The target is a lipocalin from Rhipicephalus zambeziensis.

Target sequence: MKLYLAFLSMNAFVLVHITGEIISTGCLADTLPASSNDTIYLVGYSLQLSLSNVMCVSSKFKERTDSGVKRFLTLAYIDTQTKKWVSEGRLFTVQFAEKDPLILKLNITGMPEQWKSLTGANSSYIVMYYNNDVMILSDRKRGYADEDRPVCSLWAKEKYKYHPEKITGLANISFHDNCAQPTFVPFDGTCWW

Starting binder sequence: EPEIIDIDDYDNVILRPDDDGDDDTLIAELENDDPDDPDGRRVVRARLRKDGKLTVIEYLVPN

Structure prediction before any mutation:
């Protein structure tokens, strides 16, 4: 019953939850952007995350691990001493964790504390929505009140790097309806990476 | 002829403007966390290619 129904609408997390035997397939690698071989770009976020002095945030795939992937995270910021843009990249590890039948959690390790302060990055995220091209990460599930919307980040593959406003359908609806102060932050071609 | 460095081969990368060079020149600090790699840390003056790799102009002495 499980695999045939899954090919139309389900992700690897849901398949693993239903059957327990699908975790080794690679369906997650094909559908979740963070798990894919593709570069992903931070093209939107909740305004509360306003990364003053940080821009050009992207992540490249490095290698697969038993429980996830190693990725390279890049960003640019203004050096306080020189007042010029600096770009940095660092390797980090993403582990995929089951939390709920339909909720995938990402656990992040290998990121220096200085980078967590600079970026507002957490050690874990909930995947609020994803498809082959787009994913929305959040710090928690949405509550009942509008002011209880979580802080989110919107990540996309190359297709939407410069034009996140062209993201349509459930991806756009989920970002707009479920995230606090959703704001697009497209790349503009000035980034070194 | 010119040496090409792929940034993707390194675990830690810092790119900054080259104050002494052209607008297209940068200083790259490249590092791997492998203690057995004798080339695990490099500092180069380079140009960034369209494909995201570096064309090395000059190797610099790490501080």
């Amino acid at each position: 019953m499980k695999l045939y129904l899954a090919f139309l609408s389900m992700n690897a997390f849901v398949l693993v939850h239903i059957t327990g035997e699908i975790i080794s397939t690679g369906c997650l690698a094909d559908t979740l952007p963070a798990s894919s071989n593709d570069t992903i770009y931070l093209v939107g976020y909740s305004l509360q995350l306003s990364l003053s002095n940080v821009m050009c945030v992207s992540s490249k795939f490095k290698e697969r691990t038993d429980s996830g992937v190693k990725r390279f995270l890049t960003l640019a910021y203004i050096d306080t001493q020189t007042k010029k843009w600096v770009s940095e990249g660092r390797l980090f590890t993403v582990q995929f964790a089951e939390k709920d039948p339909l909720i995938l959690k990402l656990n992040i390790t290998g990121m220096p504390e200085q980078w967590k302060s600079l970026t507002g990055a957490n050690s874990s995220y909930i995947v609020m929505y994803y498809n082959n091209d787009v994913m929305i990460l959040s710090d928690r599930k949405r509550g009942y009140a509008d002011e209880d919307r979580p802080v989110c980040s919107l990540w996309a593959k190359e297709k939407y790097k410069y034009h996140p406003e062209k993201i349509t359908g459930l991806a756009n609806i989920s970002f707009h309806d479920n995230c606090a102060q959703p704001t697009f932050v497209p790349f503009d071609g000035t980034c070194w990476w | 002829e010119p040496e090409i460095i792929d940034i993707d081969d390194y675990d830690n990368v810092i790119l900054r403007p080259d104050d002494d060079g052209d607008d297209d020149t940068l200083i790259a600090e490249l590092e791997n966390d492998d203690p057995d790699d004798p080339d695990g840390r490099r500092v180069v003056r380079a140009r960034l290619r369209k494909d995201g790799k570096l064309t090395v102009i000059e190797y610099l002495v790490p501080n």

All structures and binding outcomes here are computed predictions, not measurements.

## Step 1: Arg16→Met

In the binder's first strand, Arg16 only grazes the target's Val86 and Trp192. What does an uncharged methionine do here?

Predicted binding is about the same. Met16 rests against Val86, while the binder's Pro17 loses contact with the target's Lys84, so gain and loss may cancel. The starting design remains the parent, the best design so far, on which each step builds.

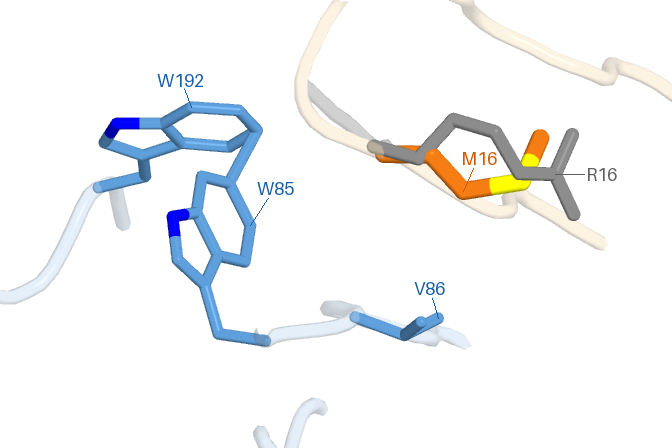
Arg16→Met beside Trp85, Val86 and Trp192, with the old side chain gray, the new one orange and target residues blue. Only one of the repeated predictions is pictured each time, with dashes for its possible hydrogen bonds; the text follows the consensus of the predictions, so the two can differ.

## Step 2: Tyr10→Phe

The binder's loop residue Tyr10 has a backbone hydrogen bond with the target's Lys62. Does removing its hydroxyl matter?

Predicted binding hardly moves, and Tyr10 stays. Phe10 only brushes the target's Lys62 and Phe72, suggesting that neither the hydroxyl nor the lost bond contributes much.

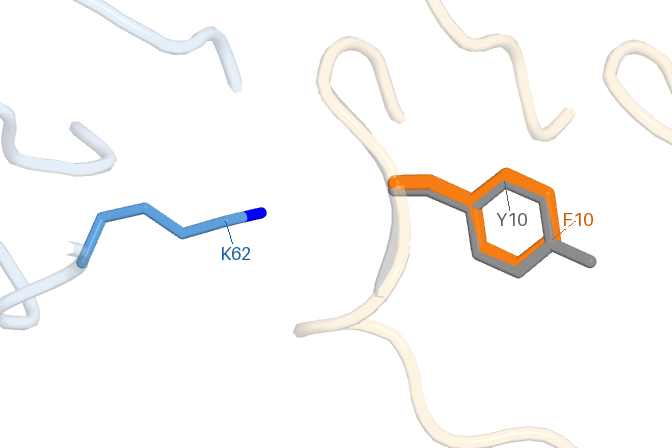
Tyr10→Phe with the target's Lys62.

## Step 3: Leu15→Trp

Leu15, in the first strand, pairs its backbone with the target's Ser87 and lies against Trp192 and Trp193. How does a larger, aromatic side chain fare?

Predicted binding is weaker, so the parent stands. The variant has no reliable placement on the target; the rigid indole may be too bulky beside the two tryptophans.

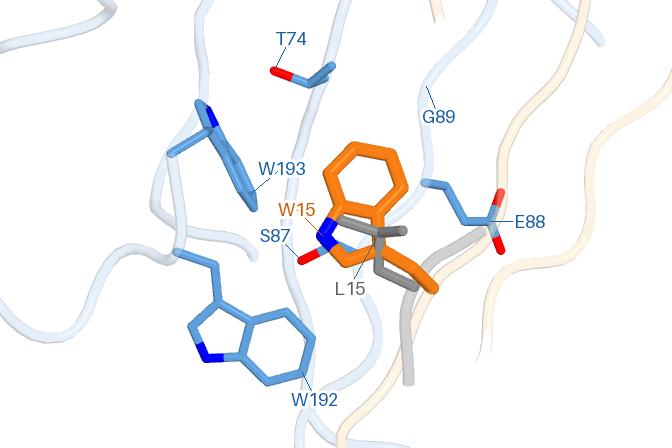
Leu15→Trp among the target's Ser87, Glu88, Gly89, Trp192 and Trp193.

## Step 4: Asp9→Lys

Asp9, in a binder loop, makes only glancing contact with the target's Lys62. What follows from reversing its charge?

Predicted binding is essentially unchanged, and Asp9 is retained. Lys9 is just as peripheral, which probably leaves its charge little influence.

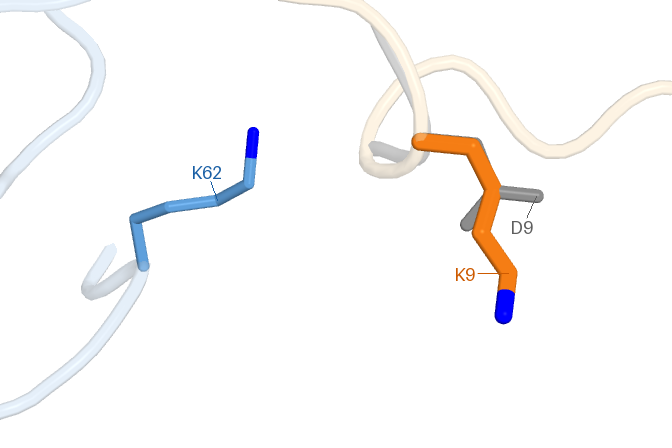
Asp9→Lys near the target's Lys62.

## Step 5: Asp11→Phe, Asn12→Gln, Leu15→Tyr

In the binder's first strand, Asp11 touches and backbone-pairs with the target's Leu91, and Asn12 hydrogen-bonds to Arg90. Leu15 meets the target's Ser87, Trp192 and Trp193. What happens when all three grow?

Predicted binding is much weaker, and the changes are dropped. No dependable complex emerges. An aromatic ring at position 15 is a suspect after step 3, but the three effects cannot be separated.

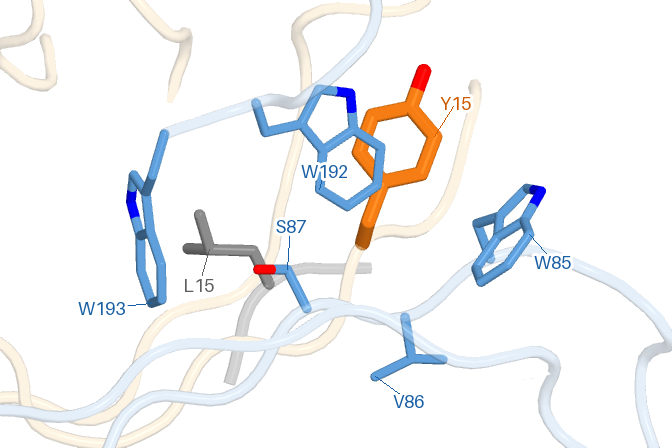
Leu15→Tyr, overlaid on the parent's pose, with the target's Trp85, Ser87, Trp192 and Trp193.

## Step 6: Val13→Thr

Val13, also in the first strand, backbone-pairs with the target's Gly89 and nestles against Phe72 and Trp193. What does swapping a methyl for a hydroxyl do?

Predicted binding is stronger, making this the new parent. Thr13 gives up the aromatic contacts but keeps the pairing and adds a side-chain hydrogen bond to Gly89's backbone. The binder's Asp8 also reaches the target's Phe72. Threonine's strand-friendly branched shape, now with a polar group, may suit this spot.

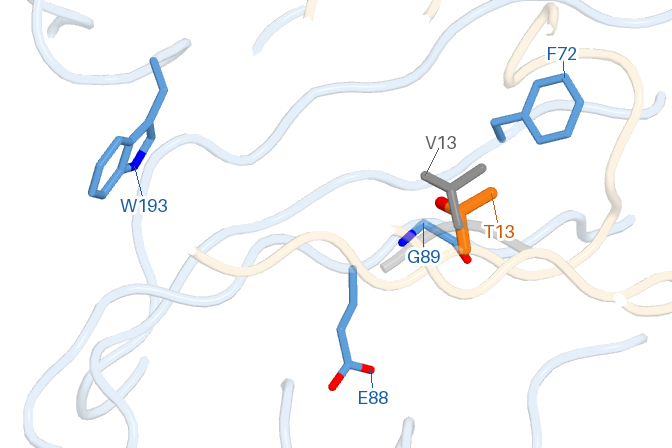
Val13→Thr with the target's Phe72, Glu88, Gly89 and Trp193.

## Step 7: Asn12→His

The binder's Asn12 leans on the target's Arg90 and hydrogen-bonds to it. How does histidine compare?

The change weakens predicted binding and is set aside. His12 makes backbone hydrogen bonds with the target's Gly89 and Arg90, but the binder's Asp11 loses its backbone pairing with Leu91, and Asp8 leaves Phe72. The strand seems to settle into a less favorable alignment.

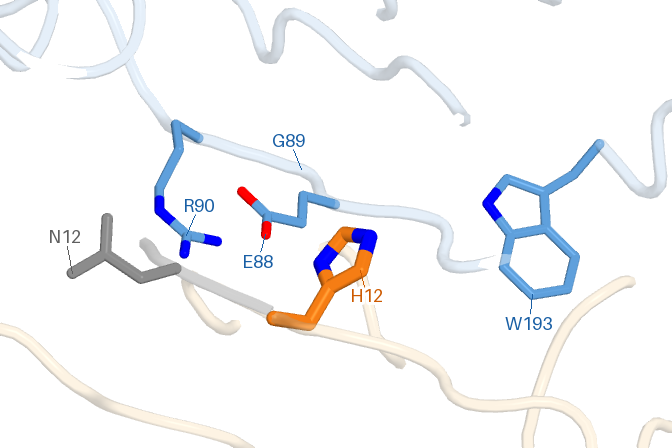
Asn12→His with the target's Glu88, Gly89, Arg90 and Trp193.

## Step 8: Asn12→His, Ile14→Val, Leu15→Met

In the parent, Asn12 engages the target's Arg90, Ile14 rests on Glu88, and Leu15 touches Trp85 while pairing with Ser87. What do these changes do together?

Predicted binding comes out stronger, and all three carry forward. His12 touches and hydrogen-bonds to the target's Glu88 and Arg90, and Val14 keeps the Glu88 contact. Met15 retains its pairing and lies against Ser87 and Trp192, a tryptophan the binder's Leu26 now reaches too. Since His12 alone was unfavorable, its neighbors probably matter, perhaps through methionine's flexibility, but no single change can be credited.

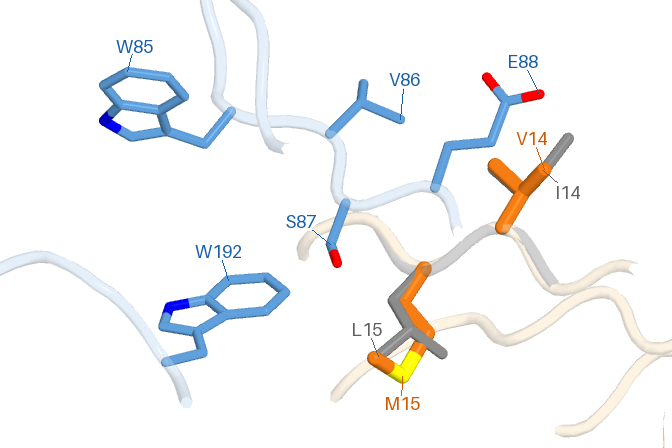
Leu15→Met and Ile14→Val with the target's Trp85, Val86, Ser87, Glu88 and Trp192.

## Step 9: Tyr59→Pro

Tyr59, in the binder's fourth strand, has no lasting contact with the target. Does a proline there register?

Predicted binding stays level, and the parent is kept. Pro59 is likewise away from the interface, which likely explains the indifference, although proline often disrupts strands.

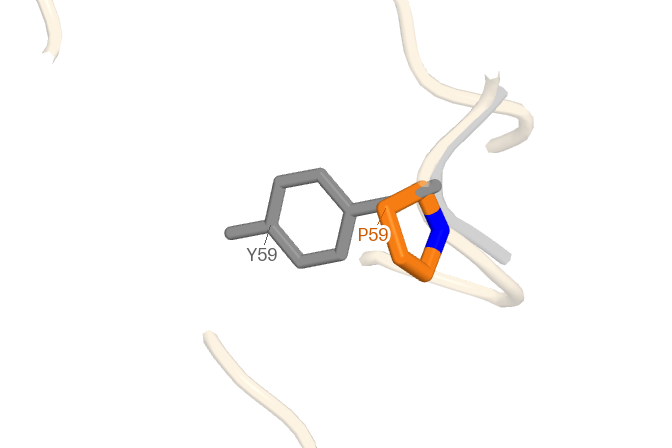
Tyr59→Pro, with no target residue close enough to draw.

## Step 10: Leu26→Ala

Leu26, in the binder's second strand, sits against the target's Trp192. What is the effect of shortening it?

The result is weaker predicted binding, so Leu26 stays. Ala26 falls short of the target, the binder shifts, and its Asp11 loses backbone pairing with the target's Leu91. Leucine's hydrophobic reach probably helps hold the binder in position.

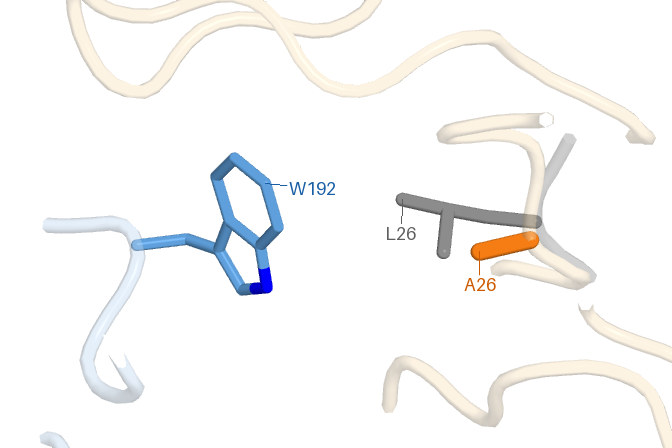
Leu26→Ala beside the target's Trp192.

## Step 11: Pro17→Thr

Pro17, in the first strand, touches the target's Lys84. How does a more flexible, polar residue do?

Predicted binding weakens, and proline is retained. Thr17 makes no steady target contact and the binder moves, breaking its Asp11 pairing with the target's Leu91 and its His12 bond to Glu88. Proline's rigid ring may steady this end of the strand.

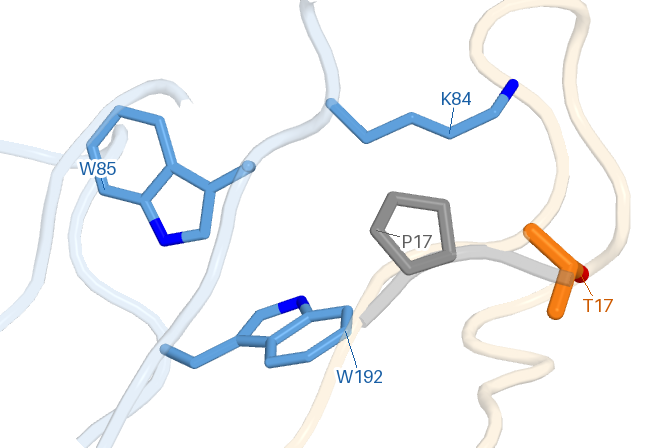
Pro17→Thr with the target's Lys84, Trp85 and Trp192.

## Step 12: Tyr10→His, His12→Tyr, Leu26→Glu

The binder's Tyr10 skims the target's Phe72, His12 bonds to Glu88 and Arg90, and Leu26 contacts Trp192. What comes of replacing all three?

Predicted binding is far weaker, leaving the parent in place. The binder finds no convincing position. A charge beside the target's Trp192 and the loss of histidine's bonds are both plausible causes, though neither is isolated.

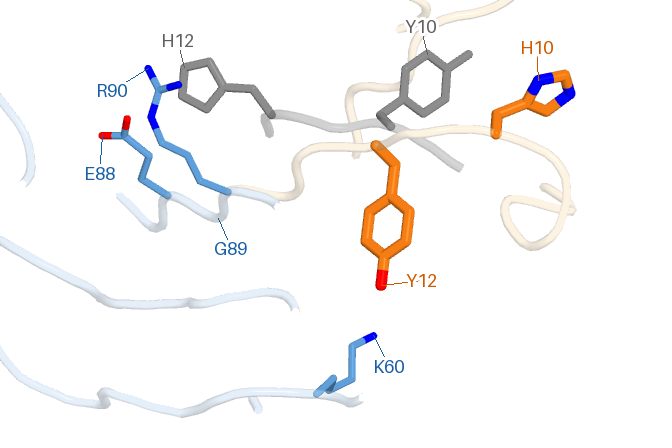
His12→Tyr and Tyr10→His, overlaid on the parent's pose, with the target's Lys60, Glu88, Gly89 and Arg90.

## Step 13: Arg16→Lys

The binder's Arg16 now lies against the target's Val86. Can another positive residue stand in?

With lysine, predicted binding is weaker, so Arg16 remains. Lys16 touches the target's Trp192 instead, while the binder's Asp11 and His12 lose their bonds to Leu91 and Glu88. Uncharged methionine was tolerated earlier and touched Val86, so that contact may count for more than charge.

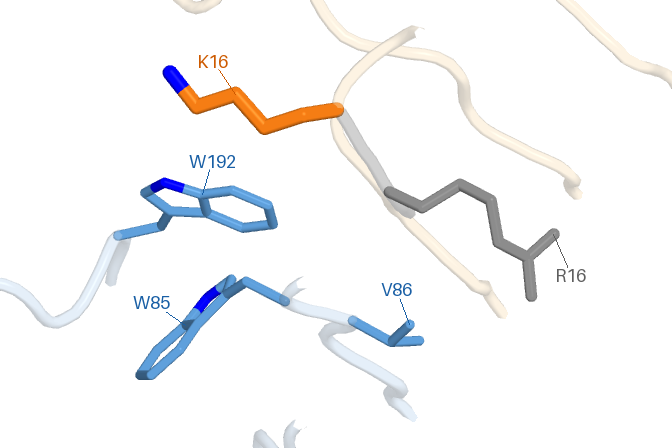
Arg16→Lys with the target's Trp85, Val86 and Trp192.

## Step 14: Leu26→Asn

Leu26 presents a nonpolar surface to the target's Trp192. What about a polar side chain of similar size?

Predicted binding becomes much weaker, and the change is discarded. No trustworthy bound arrangement appears. Together with the alanine result, this suggests that position 26 needs both size and hydrophobicity.

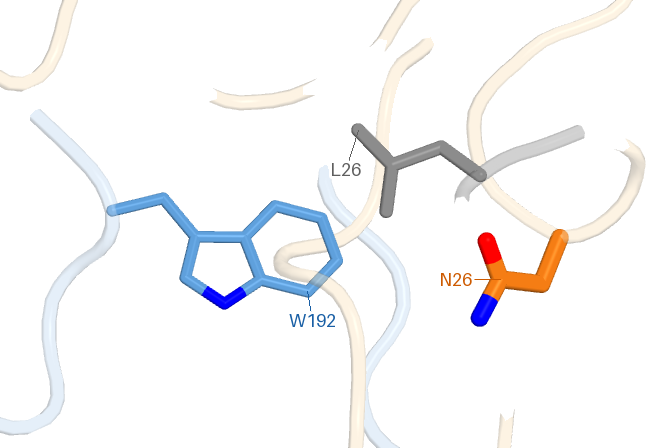
Leu26→Asn, overlaid on the parent's pose, beside the target's Trp192.

## Step 15: Asp8→Met

The binder's loop residue Asp8 forms a salt bridge with the target's Lys60, has a backbone hydrogen bond with Lys62, and touches Phe72. What happens when methionine replaces it?

Predicted binding is stronger, and this variant becomes the parent. Met8 keeps the backbone bond and lies across the target's Lys60, Lys62 and Phe72. The binder's Ile7 gains contact with Phe72 and Asp9 forms a salt bridge with Lys62, although His12 loses its bond to Arg90. Lysine stems are nonpolar, and covering them and the ring may be worth more than the old salt bridge.

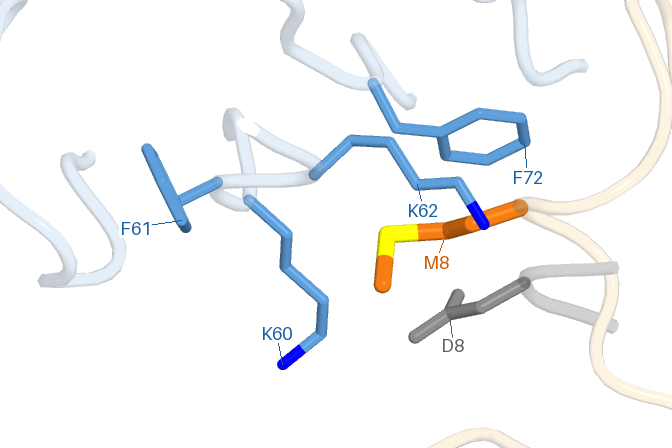
Asp8→Met with the target's Lys60, Phe61, Lys62 and Phe72.

## Step 16: Thr13→Leu

In this parent, Thr13 holds the target's Gly89 through backbone pairing alone. What does a larger, nonpolar residue bring?

There is little difference in predicted binding, so Thr13 stays. Leu13 keeps the pairing and touches the target's Phe72 and Gly89, while the binder's Met8 reaches Phe61. The added contacts bring no clear gain, and threonine's hydroxyl appears dispensable in this setting.

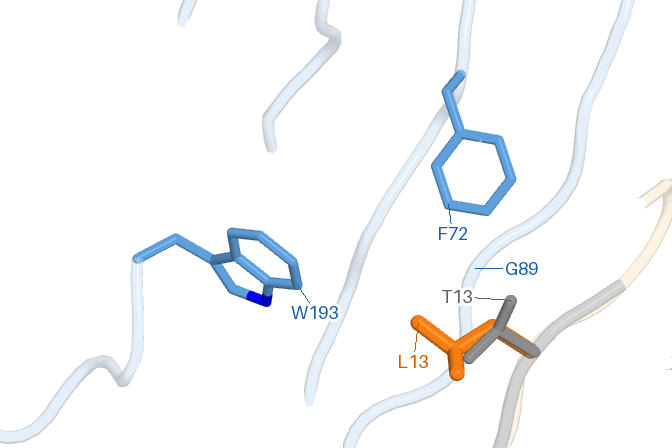
Thr13→Leu with the target's Phe72, Gly89 and Trp193.

## Step 17: Asp9→Ala, Asp11→Asn, Gly52→Ser

The binder's Asp9 has a salt bridge to the target's Lys62, and Asp11 backbone-pairs with Leu91. Gly52, in the binder's fourth strand, just reaches the target's Trp193. How does this trio fare?

Much weaker binding is predicted, and none of the changes is kept. The complex cannot be placed with confidence. Removing two negative charges near the target's Lys62 and Arg90 could be responsible, as could crowding at position 52.

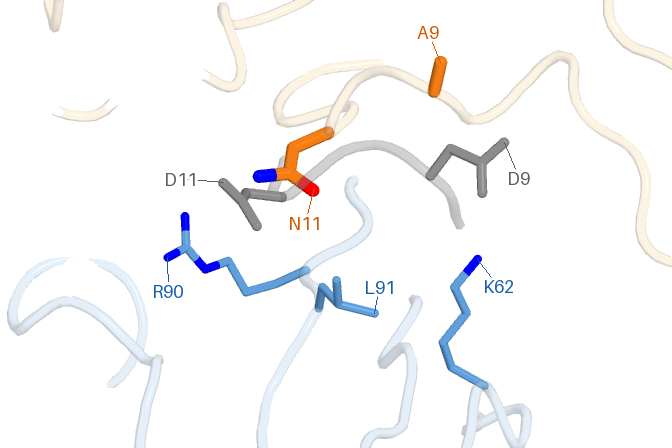
Asp11→Asn and Asp9→Ala, overlaid on the parent's pose, with the target's Lys62, Arg90 and Leu91.

## What this target wants

The best design comes from step 15 and carries Asp8→Met, Asn12→His, Val13→Thr, Ile14→Val and Leu15→Met. Its predicted binding is much stronger than the starting design's, with a confidently modelled interface.

Final binder sequence: EPEIIDIMDYDHTVMRPDDDGDDDTLIAELENDDPDDPDGRRVVRARLRKDGKLTVIEYLVPN

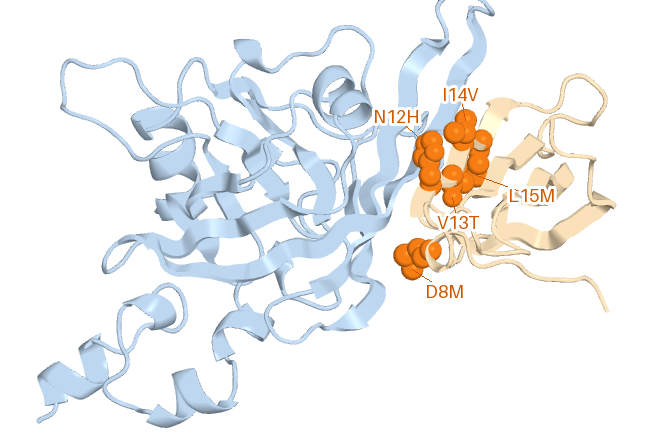
The final complex, with the target pale blue, the binder pale orange and side chains that differ from the start as orange spheres.

The predictions favor a binder strand whose positions 11, 13 and 15 pair their backbones with the target's Leu91, Gly89 and Ser87. Several weaker variants lose the Leu91 pairing. Threonine or leucine serves at 13, and Pro17 is preferred beside the target's Lys84. His12, bonding to the target's Glu88, is favored alongside Val14 and Met15 but not alone.

Nonpolar side chains suit the flanks. The binder's Met15, Leu26 and Leu48 meet the target's Trp192, Ile7 and Leu48 meet Trp193, and Met8 covers Phe72 and the neighboring lysines. Around these, the binder's Asp9, Asp19 and Asp33 form salt bridges with the target's Lys62, Lys84 and Arg90, though their individual worth is not established.

The predictions argue against bulky aromatics at binder position 15, small or polar residues at 26, lysine at 16 and threonine at 17.